# Shaping a minibinder against TonB

Let's begin with a tyrosine. It sits among leucines in a loop of our target, the C-terminal region of a Cellulophaga TonB protein, just beyond an exposed strand. Our 93-residue minibinder pairs its second strand with that edge and lays two helices against the strand and loop. Every structure and binding verdict here is computed, not measured.

The target: MKYKIVLIALLSLNCNCKTVTCSLPIQNYNLDKLTTTLVELKEIDSYGTTLTIPANNYPIYPNCNSNISKKCFVDVLNTEVQKHFTNELAKNLDLVNGKKRTNIFFELDSIGNIINISARSPHPKLKEIGISIIEQIPRMKPYLKNDKPTNLKFDFTILYVVE

The starting binder: SGTLEVTPDSITMTYPYKDEEDLKKIIEHNIRMMNDLKKMMEKSDDPEKAKKLRIFDMFIDESEDAYKEGKYTEAKVLRVMQNNIIMMQLLMQ

A model of the two together, with the target as the first chain:
Amino acid sequence: MKYKIVLIALLSLNCNCKTVTCSLPIQNYNLDKLTTTLVELKEIDSYGTTLTIPANNYPIYPNCNSNISKKCFVDVLNTEVQKHFTNELAKNLDLVNGKKRTNIFFELDSIGNIINISARSPHPKLKEIGISIIEQIPRMKPYLKNDKPTNLKFDFTILYVVE
Amino acid sequence: SGTLEVTPDSITMTYPYKDEEDLKKIIEHNIRMMNDLKKMMEKSDDPEKAKKLRIFDMFIDESEDAYKEGKYTEAKVLRVMQNNIIMMQLLMQ
Repeated sequence: MKYKIVLIALLSLNCNCKTVTCSLPIQNYNLDKLTTTLVELKEIDSYGTTLTIPANNYPIYPNCNSNISKKCFVDVLNTEVQKHFTNELAKNLDLVNGKKRTNIFFELDSIGNIINISARSPHPKLKEIGISIIEQIPRMKPYLKNDKPTNLKFDFTILYVVE
Repeated sequence: SGTLEVTPDSITMTYPYKDEEDLKKIIEHNIRMMNDLKKMMEKSDDPEKAKKLRIFDMFIDESEDAYKEGKYTEAKVLRVMQNNIIMMQLLMQ
């Protein structure tokens, strides 16, 4: 913290001026407490064990660059989550304060379609919204295992912080 | 015509305003600053860059929604300013 920004005063212009002031102490933030939502996408095998998939084999969401295909896909999903899992939703559903974890399990088949969607959530409406977000995923370029289109399973986690 | 003061202990933003149109302009200015902070974070080598950018996007989206909703109040402006200051601190953290 080496910068001090010097002020320009407007006091000479108008006696009717009000002010709005926001002052926050310098602190280290817990990043998990600052977001309404945090998302994580895991590629999993049939036993639920996390897989590591090289970028050049990863499925491609439409219009995503192949060298950032996972980041691009996660960014699309996160945008949809942020649109729906809002502070307003929590108020409308009268949710109890705390973390609400929604897991959506789905599969991308060998032709690039989403299949076999299931979800777990502490609230039926959050489950419904989570499933809807995954149902809206368009056909993707499929996962390539040894240059062959292959089914890929996912565990998509939405951590929704209600305060 | 706003002010930004950064000290070792705090970040303080202050804006004079007369009416709702001024409050609208304060929100516009803060959103422009938040977008600039996002660009700076994108160029950073911070190991938590991806998570911080998701927080930045959330704060920008919240602030833009508040702006599009209309009805500009002190409370709305203070929320946007708070988001902006937190983003500044995350960039420095």

Each candidate is built on the best design so far, and only predicted improvements are carried forward.

## 1. Y17D+M81Y

Binder Tyr17, on the second strand, pairs its backbone with target Lys18 and rests along Lys18, Thr19 and Val20. Binder Met81, on the third helix, covers target Val20, Thr21 and Cys22. The short version for Y17D+M81Y: likely far worse binding.

No reliable bound arrangement emerges. Losing a ring and adding bulk nearby may spoil the packing around target Val20, but we cannot separate the two effects.

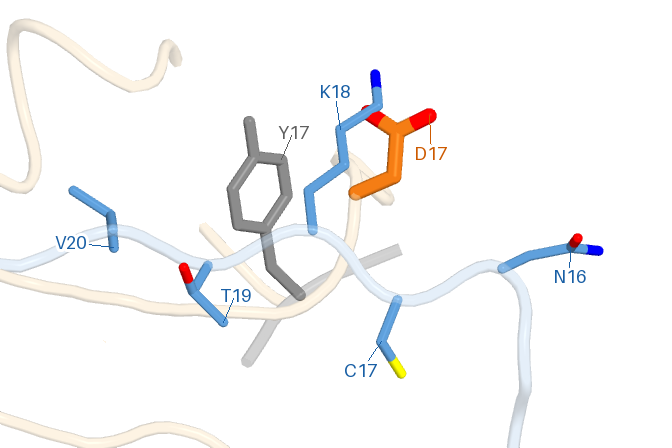
Y17D overlaid on the earlier pose, with the old side chain gray, the new one orange, and target Asn16 through Val20 blue. Dashes in these pictures mark polar contacts in a single prediction; the discussion ignores those that don't recur across predictions.

## 2. R79H

Binder Arg79, on the third helix, has no consistent partner on the target. The predicted affinity with R79H is essentially unaltered.

Histidine finds no partner either, which probably explains the result.

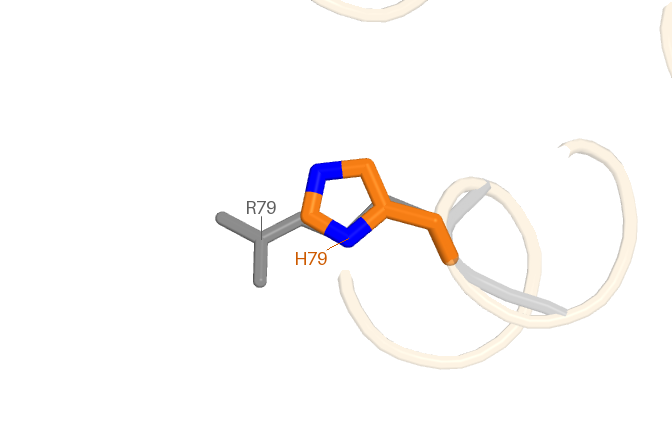
R79H, with the old binder overlaid on the new pose and no target residue near enough to draw.

## 3. M58P+Q89I

Binder Met58, on the second helix, touches target Thr35. Binder Gln89, on the third, hydrogen-bonds to target Tyr29 and the backbone of Pro25 and Gln27, while leaning on Ile26 and Tyr29. We enter M58P+Q89I as no predicted change from the best design so far.

Proline loses its contact, isoleucine keeps the packing without the hydrogen bonds, and the binder shifts. Those bonds seem dispensable, at least in this shifted pose.

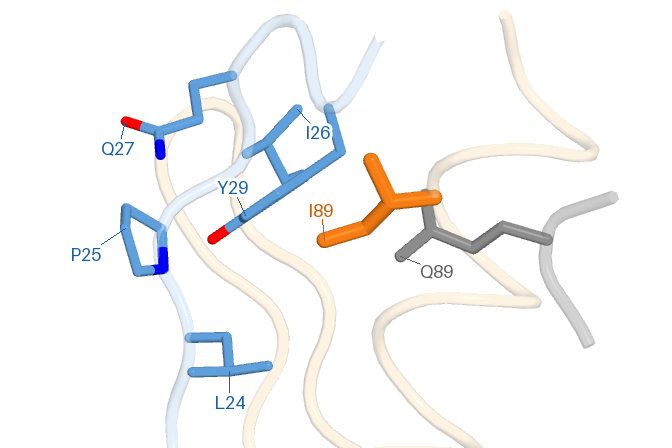
Q89I beside target Leu24, Pro25, Ile26, Gln27 and Tyr29.

## 4. L4G

Binder Leu4, on the first strand, makes no lasting target contact. Judged against the best design so far, the L4G variant's modelled hold is neither firmer nor looser.

Glycine also stays out of the interface. Binder Gln89 slips off target Ile26, apparently at little cost.

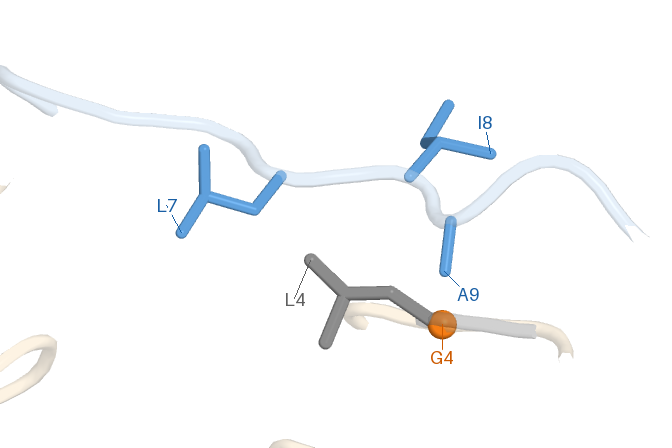
L4G with target Leu7, Ile8 and Ala9, the old binder overlaid on the new pose.

## 5. K51H

Binder Lys51, on the second helix, lies against target Leu31 and Leu38 and forms a salt bridge with Asp32. When K51H is introduced, the predicted complex is about as tight as before.

Histidine touches target Leu31 and Asp32 without the salt bridge, suggesting that this charge pair is not essential.

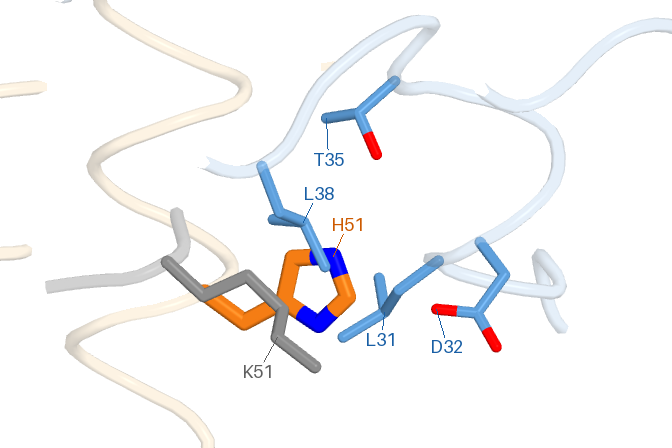
K51H among target Leu31, Asp32, Thr35 and Leu38.

## 6. K18Q

Here we examine K18Q, at a binder loop lysine with no regular target contact. Predicted binding is unaffected by it.

Glutamine only grazes target Cys17, probably too lightly to matter.

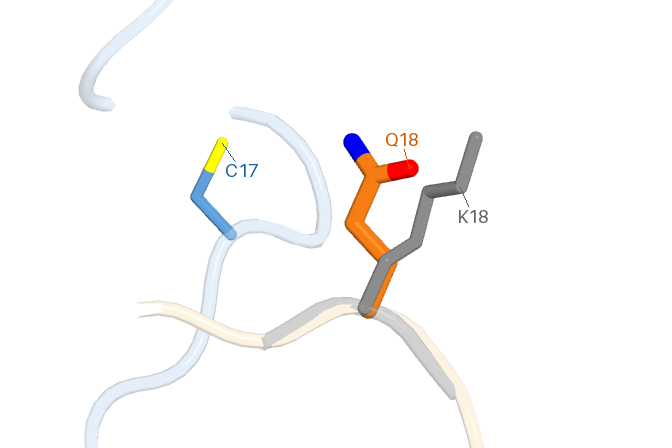
K18Q near target Cys17, the old binder overlaid on the new pose.

## 7. A66H+L78E

Binder Ala66, on the second helix, has no settled contact, while Leu78, on the third, sits against target Val20 and Cys22. The short version for A66H+L78E: likely better binding. We carry both forward.

His66 hydrogen-bonds to target Glu40, and Glu78 keeps target Val20 but gives up Cys22. Histidine offers a donor that alanine's side chain lacks, a plausible benefit, though neither replacement is tested alone.

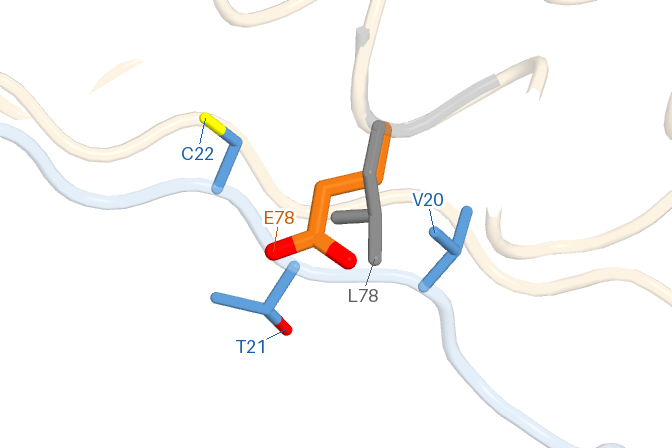
L78E with target Val20, Thr21 and Cys22, the old binder overlaid on the new pose.

## 8. D9N

Binder Asp9, in a loop, shares a backbone hydrogen bond with target Ile26. Expected affinity with D9N is unaltered.

Asparagine preserves that bond, as we might expect when the main chain does the work.

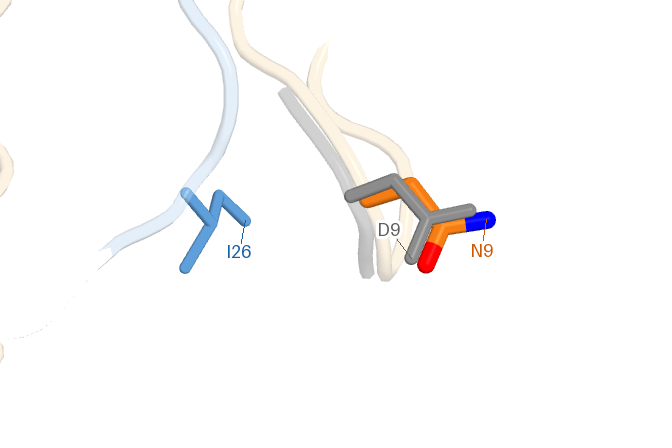
D9N beside target Ile26.

## 9. M58Y

Binder Met58 now reaches from the second helix to target Thr35 and Val161. M58Y goes down as a predicted regression from the best design so far.

Tyrosine meets target Thr36, Leu38 and Val161, leaving Thr35. Since proline was tolerated in an earlier pair, an awkwardly bulky ring seems a likelier cause than the loss of methionine.

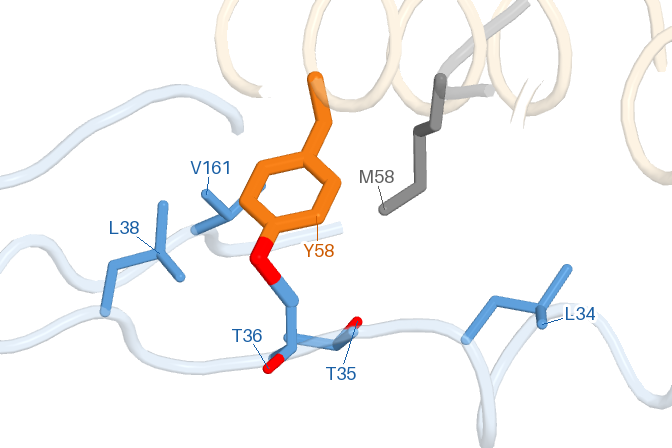
M58Y among target Leu34, Thr35, Thr36, Leu38 and Val161.

## 10. E74K

Binder Glu74, on the third helix, just brushes target Thr19, Val20 and Thr52. Against the best design so far, the E74K variant's computed hold is looser.

Lysine settles against target Val20, so the contacts do not explain the loss. The charge reversal may be responsible.

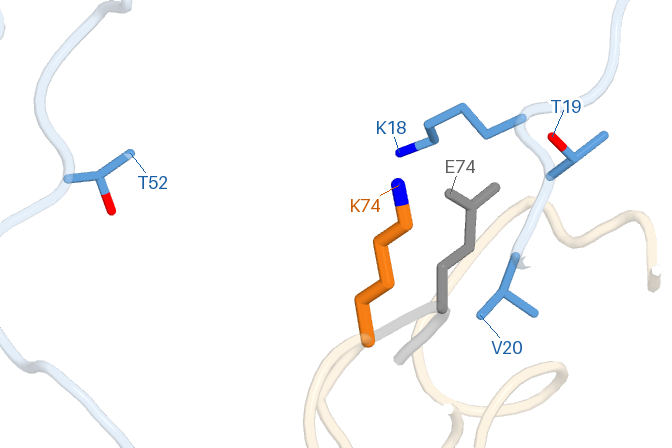
E74K near target Lys18, Thr19, Val20 and Thr52.

## 11. L90V

Binder Leu90, late in the third helix, nestles against target Tyr29 and Leu34. With L90V introduced, the modelled complex is no different in strength.

Valine keeps target Tyr29 and trades Leu34 for Leu31. This greasy patch seems to accept either hydrophobic side chain.

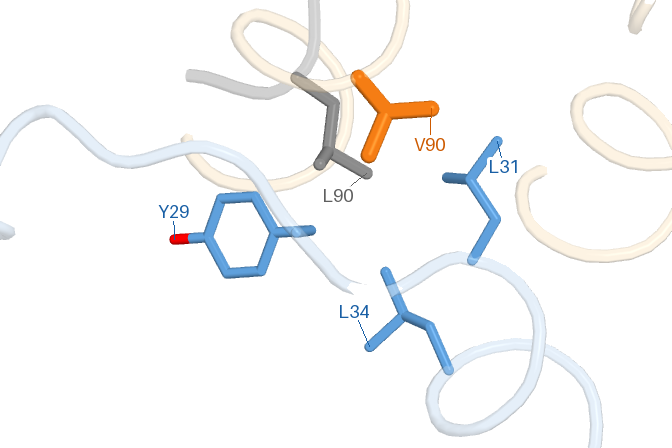
L90V with target Tyr29, Leu31 and Leu34.

## 12. Q89K

Next door, binder Gln89 hydrogen-bonds to the backbone of target Pro25 and Gln27 and rests on Tyr29. When we examine Q89K, predicted binding is sharply diminished.

The binder can no longer be placed with confidence. Uncharged isoleucine was tolerated alongside M58P, so the likely trouble is pressing a positive charge into this loop.

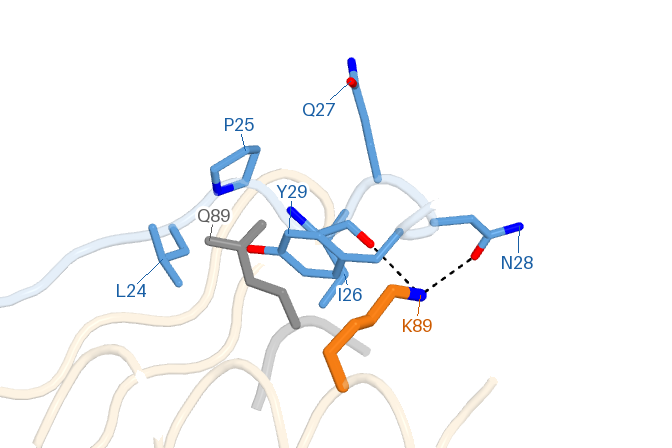
Q89K beside target Leu24 through Tyr29.

## 13. Y17F

We return to binder Tyr17, with its strand pairing to target Lys18 and its packing along Lys18, Thr19 and Val20. The short version for Y17F: likely no change in binding.

Phenylalanine retains all these contacts, so the hydroxyl appears unnecessary.

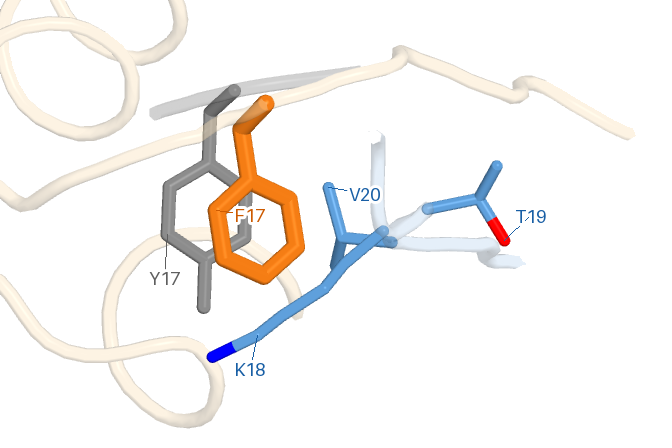
Y17F against target Lys18, Thr19 and Val20.

## 14. T7G

Binder Thr7, on the first strand, skims target Ile26. Computed affinity with T7G is unaltered.

Glycine makes the same faint contact, suggesting that the side chain contributes little.

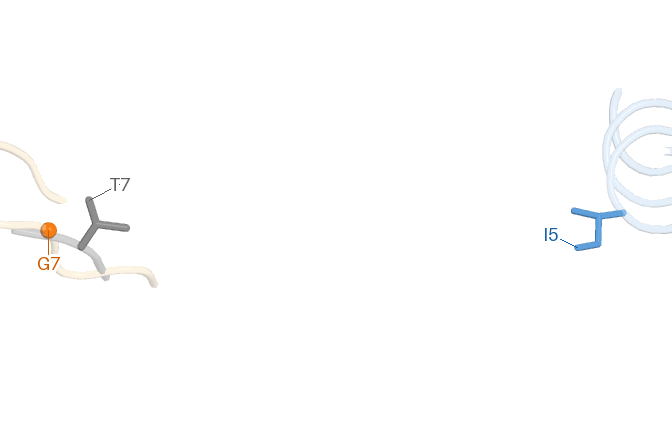
T7G with target Ile5.

## 15. E62D

Binder Glu62, on the second helix, lies close to another negative charge, target Glu40. We enter E62D as a large predicted improvement on the best design so far, and keep it.

Aspartate contacts target Leu38, while binder Ile55 and Glu74 gain packing against target Thr35 and Val20, respectively. The shorter side chain may let the helices seat better. Target Glu40 remains close, so we cannot say the repulsion is gone.

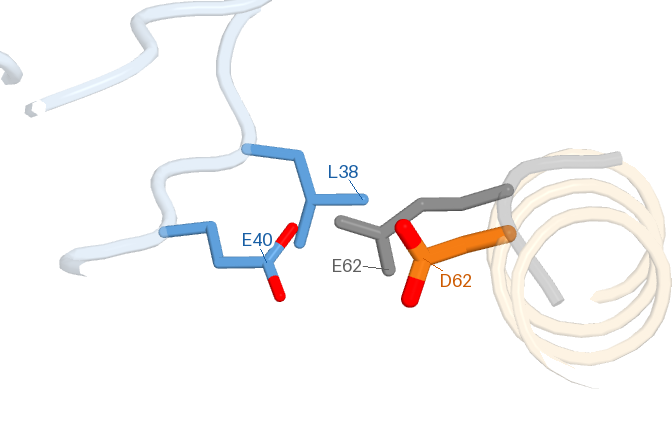
E62D with target Leu38 and Glu40.

## 16. R79H

In the current design, binder Arg79 hydrogen-bonds to the backbone of target Val39 and lies against Glu40, forming a salt bridge. Judged against that design, the R79H variant's predicted hold is firmer, and we keep it.

Histidine fits against target Thr36, Thr37 and Leu38 and hydrogen-bonds to the Thr37 backbone. Binder Phe59 also gains target Leu34 and Thr35, though some contacts elsewhere are lost. This replacement made no difference earlier, so the intervening changes have probably brought the position within useful reach.

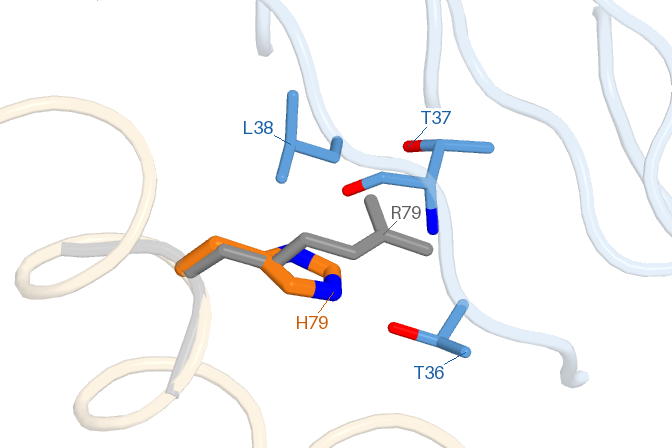
R79H with target Thr36, Thr37 and Leu38, the old binder overlaid on the new pose.

## 17. T12V+M41Q

Binder Thr12, on the second strand, touches and hydrogen-bonds to target Ser23. Binder Met41, on the first helix, has no stable target contact. When T12V+M41Q is introduced, the predicted complex is far weaker.

Valine still touches target Ser23 but lacks the bonding hydroxyl, Gln41 stays outside the interface, and binder Phe59 loses its recent gains. The missing bond may matter, or glutamine may disturb the binder's fold; this pair cannot tell us which.

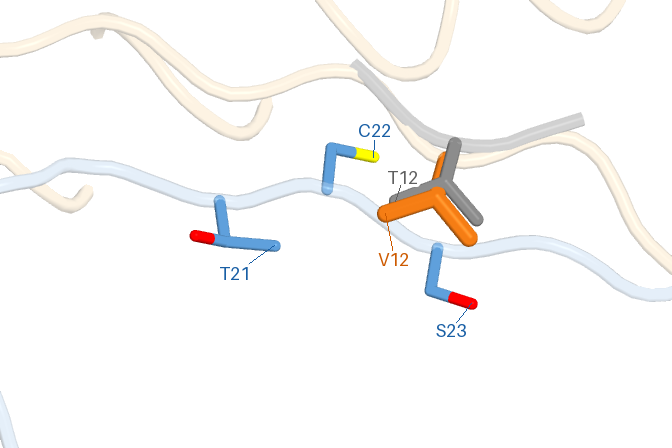
T12V with target Thr21, Cys22 and Ser23, the old binder overlaid on the new pose.

## What this target wants

The best design overall is candidate 16, carrying E62D+A66H+L78E+R79H. Its interface is confidently modelled, and it is predicted to bind far better than the start.

Its sequence: SGTLEVTPDSITMTYPYKDEEDLKKIIEHNIRMMNDLKKMMEKSDDPEKAKKLRIFDMFIDDSEDHYKEGKYTEAKVEHVMQNNIIMMQLLMQ

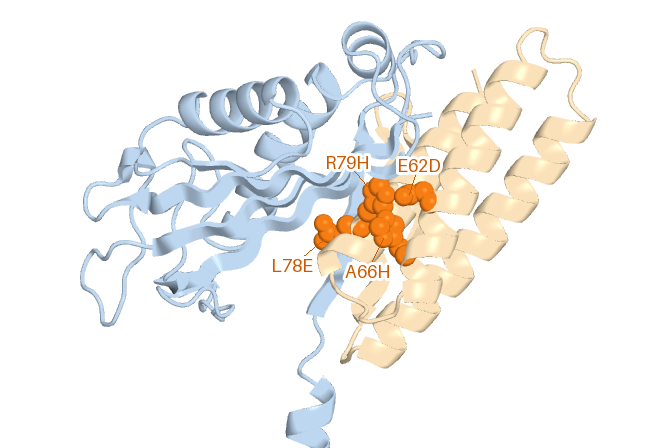
The final complex, with the target pale blue, the binder pale orange, and the side chains from E62D+A66H+L78E+R79H as orange spheres.

The predictions favor a binder that pairs its backbone, through positions 9, 11, 13, 15 and 17, with the target edge from Lys18 to Ile26. Either tyrosine or phenylalanine serves at 17. Hydrophobic binder residues Val77, Met81, Ile85 and Ile86 cover that strand, while Ile55 and Leu90 meet the patch formed by target Tyr29, Leu31 and Leu34.

Along target Thr36 to Glu40, they favor compact polar side chains: aspartate at binder position 62 and, with the other replacements present, histidine at 79. His66 and Glu78 are supported only as a pair. In the final model, binder His66 rests on target Leu38, and binder Asp62 and Glu78 form salt bridges with target Lys99 and Lys71, respectively.

The predictions discourage lysine at binder positions 74 and 89, tyrosine at 58, and the combinations Y17D+M81Y and T12V+M41Q. They also favor revisiting a neutral replacement once its surroundings have changed.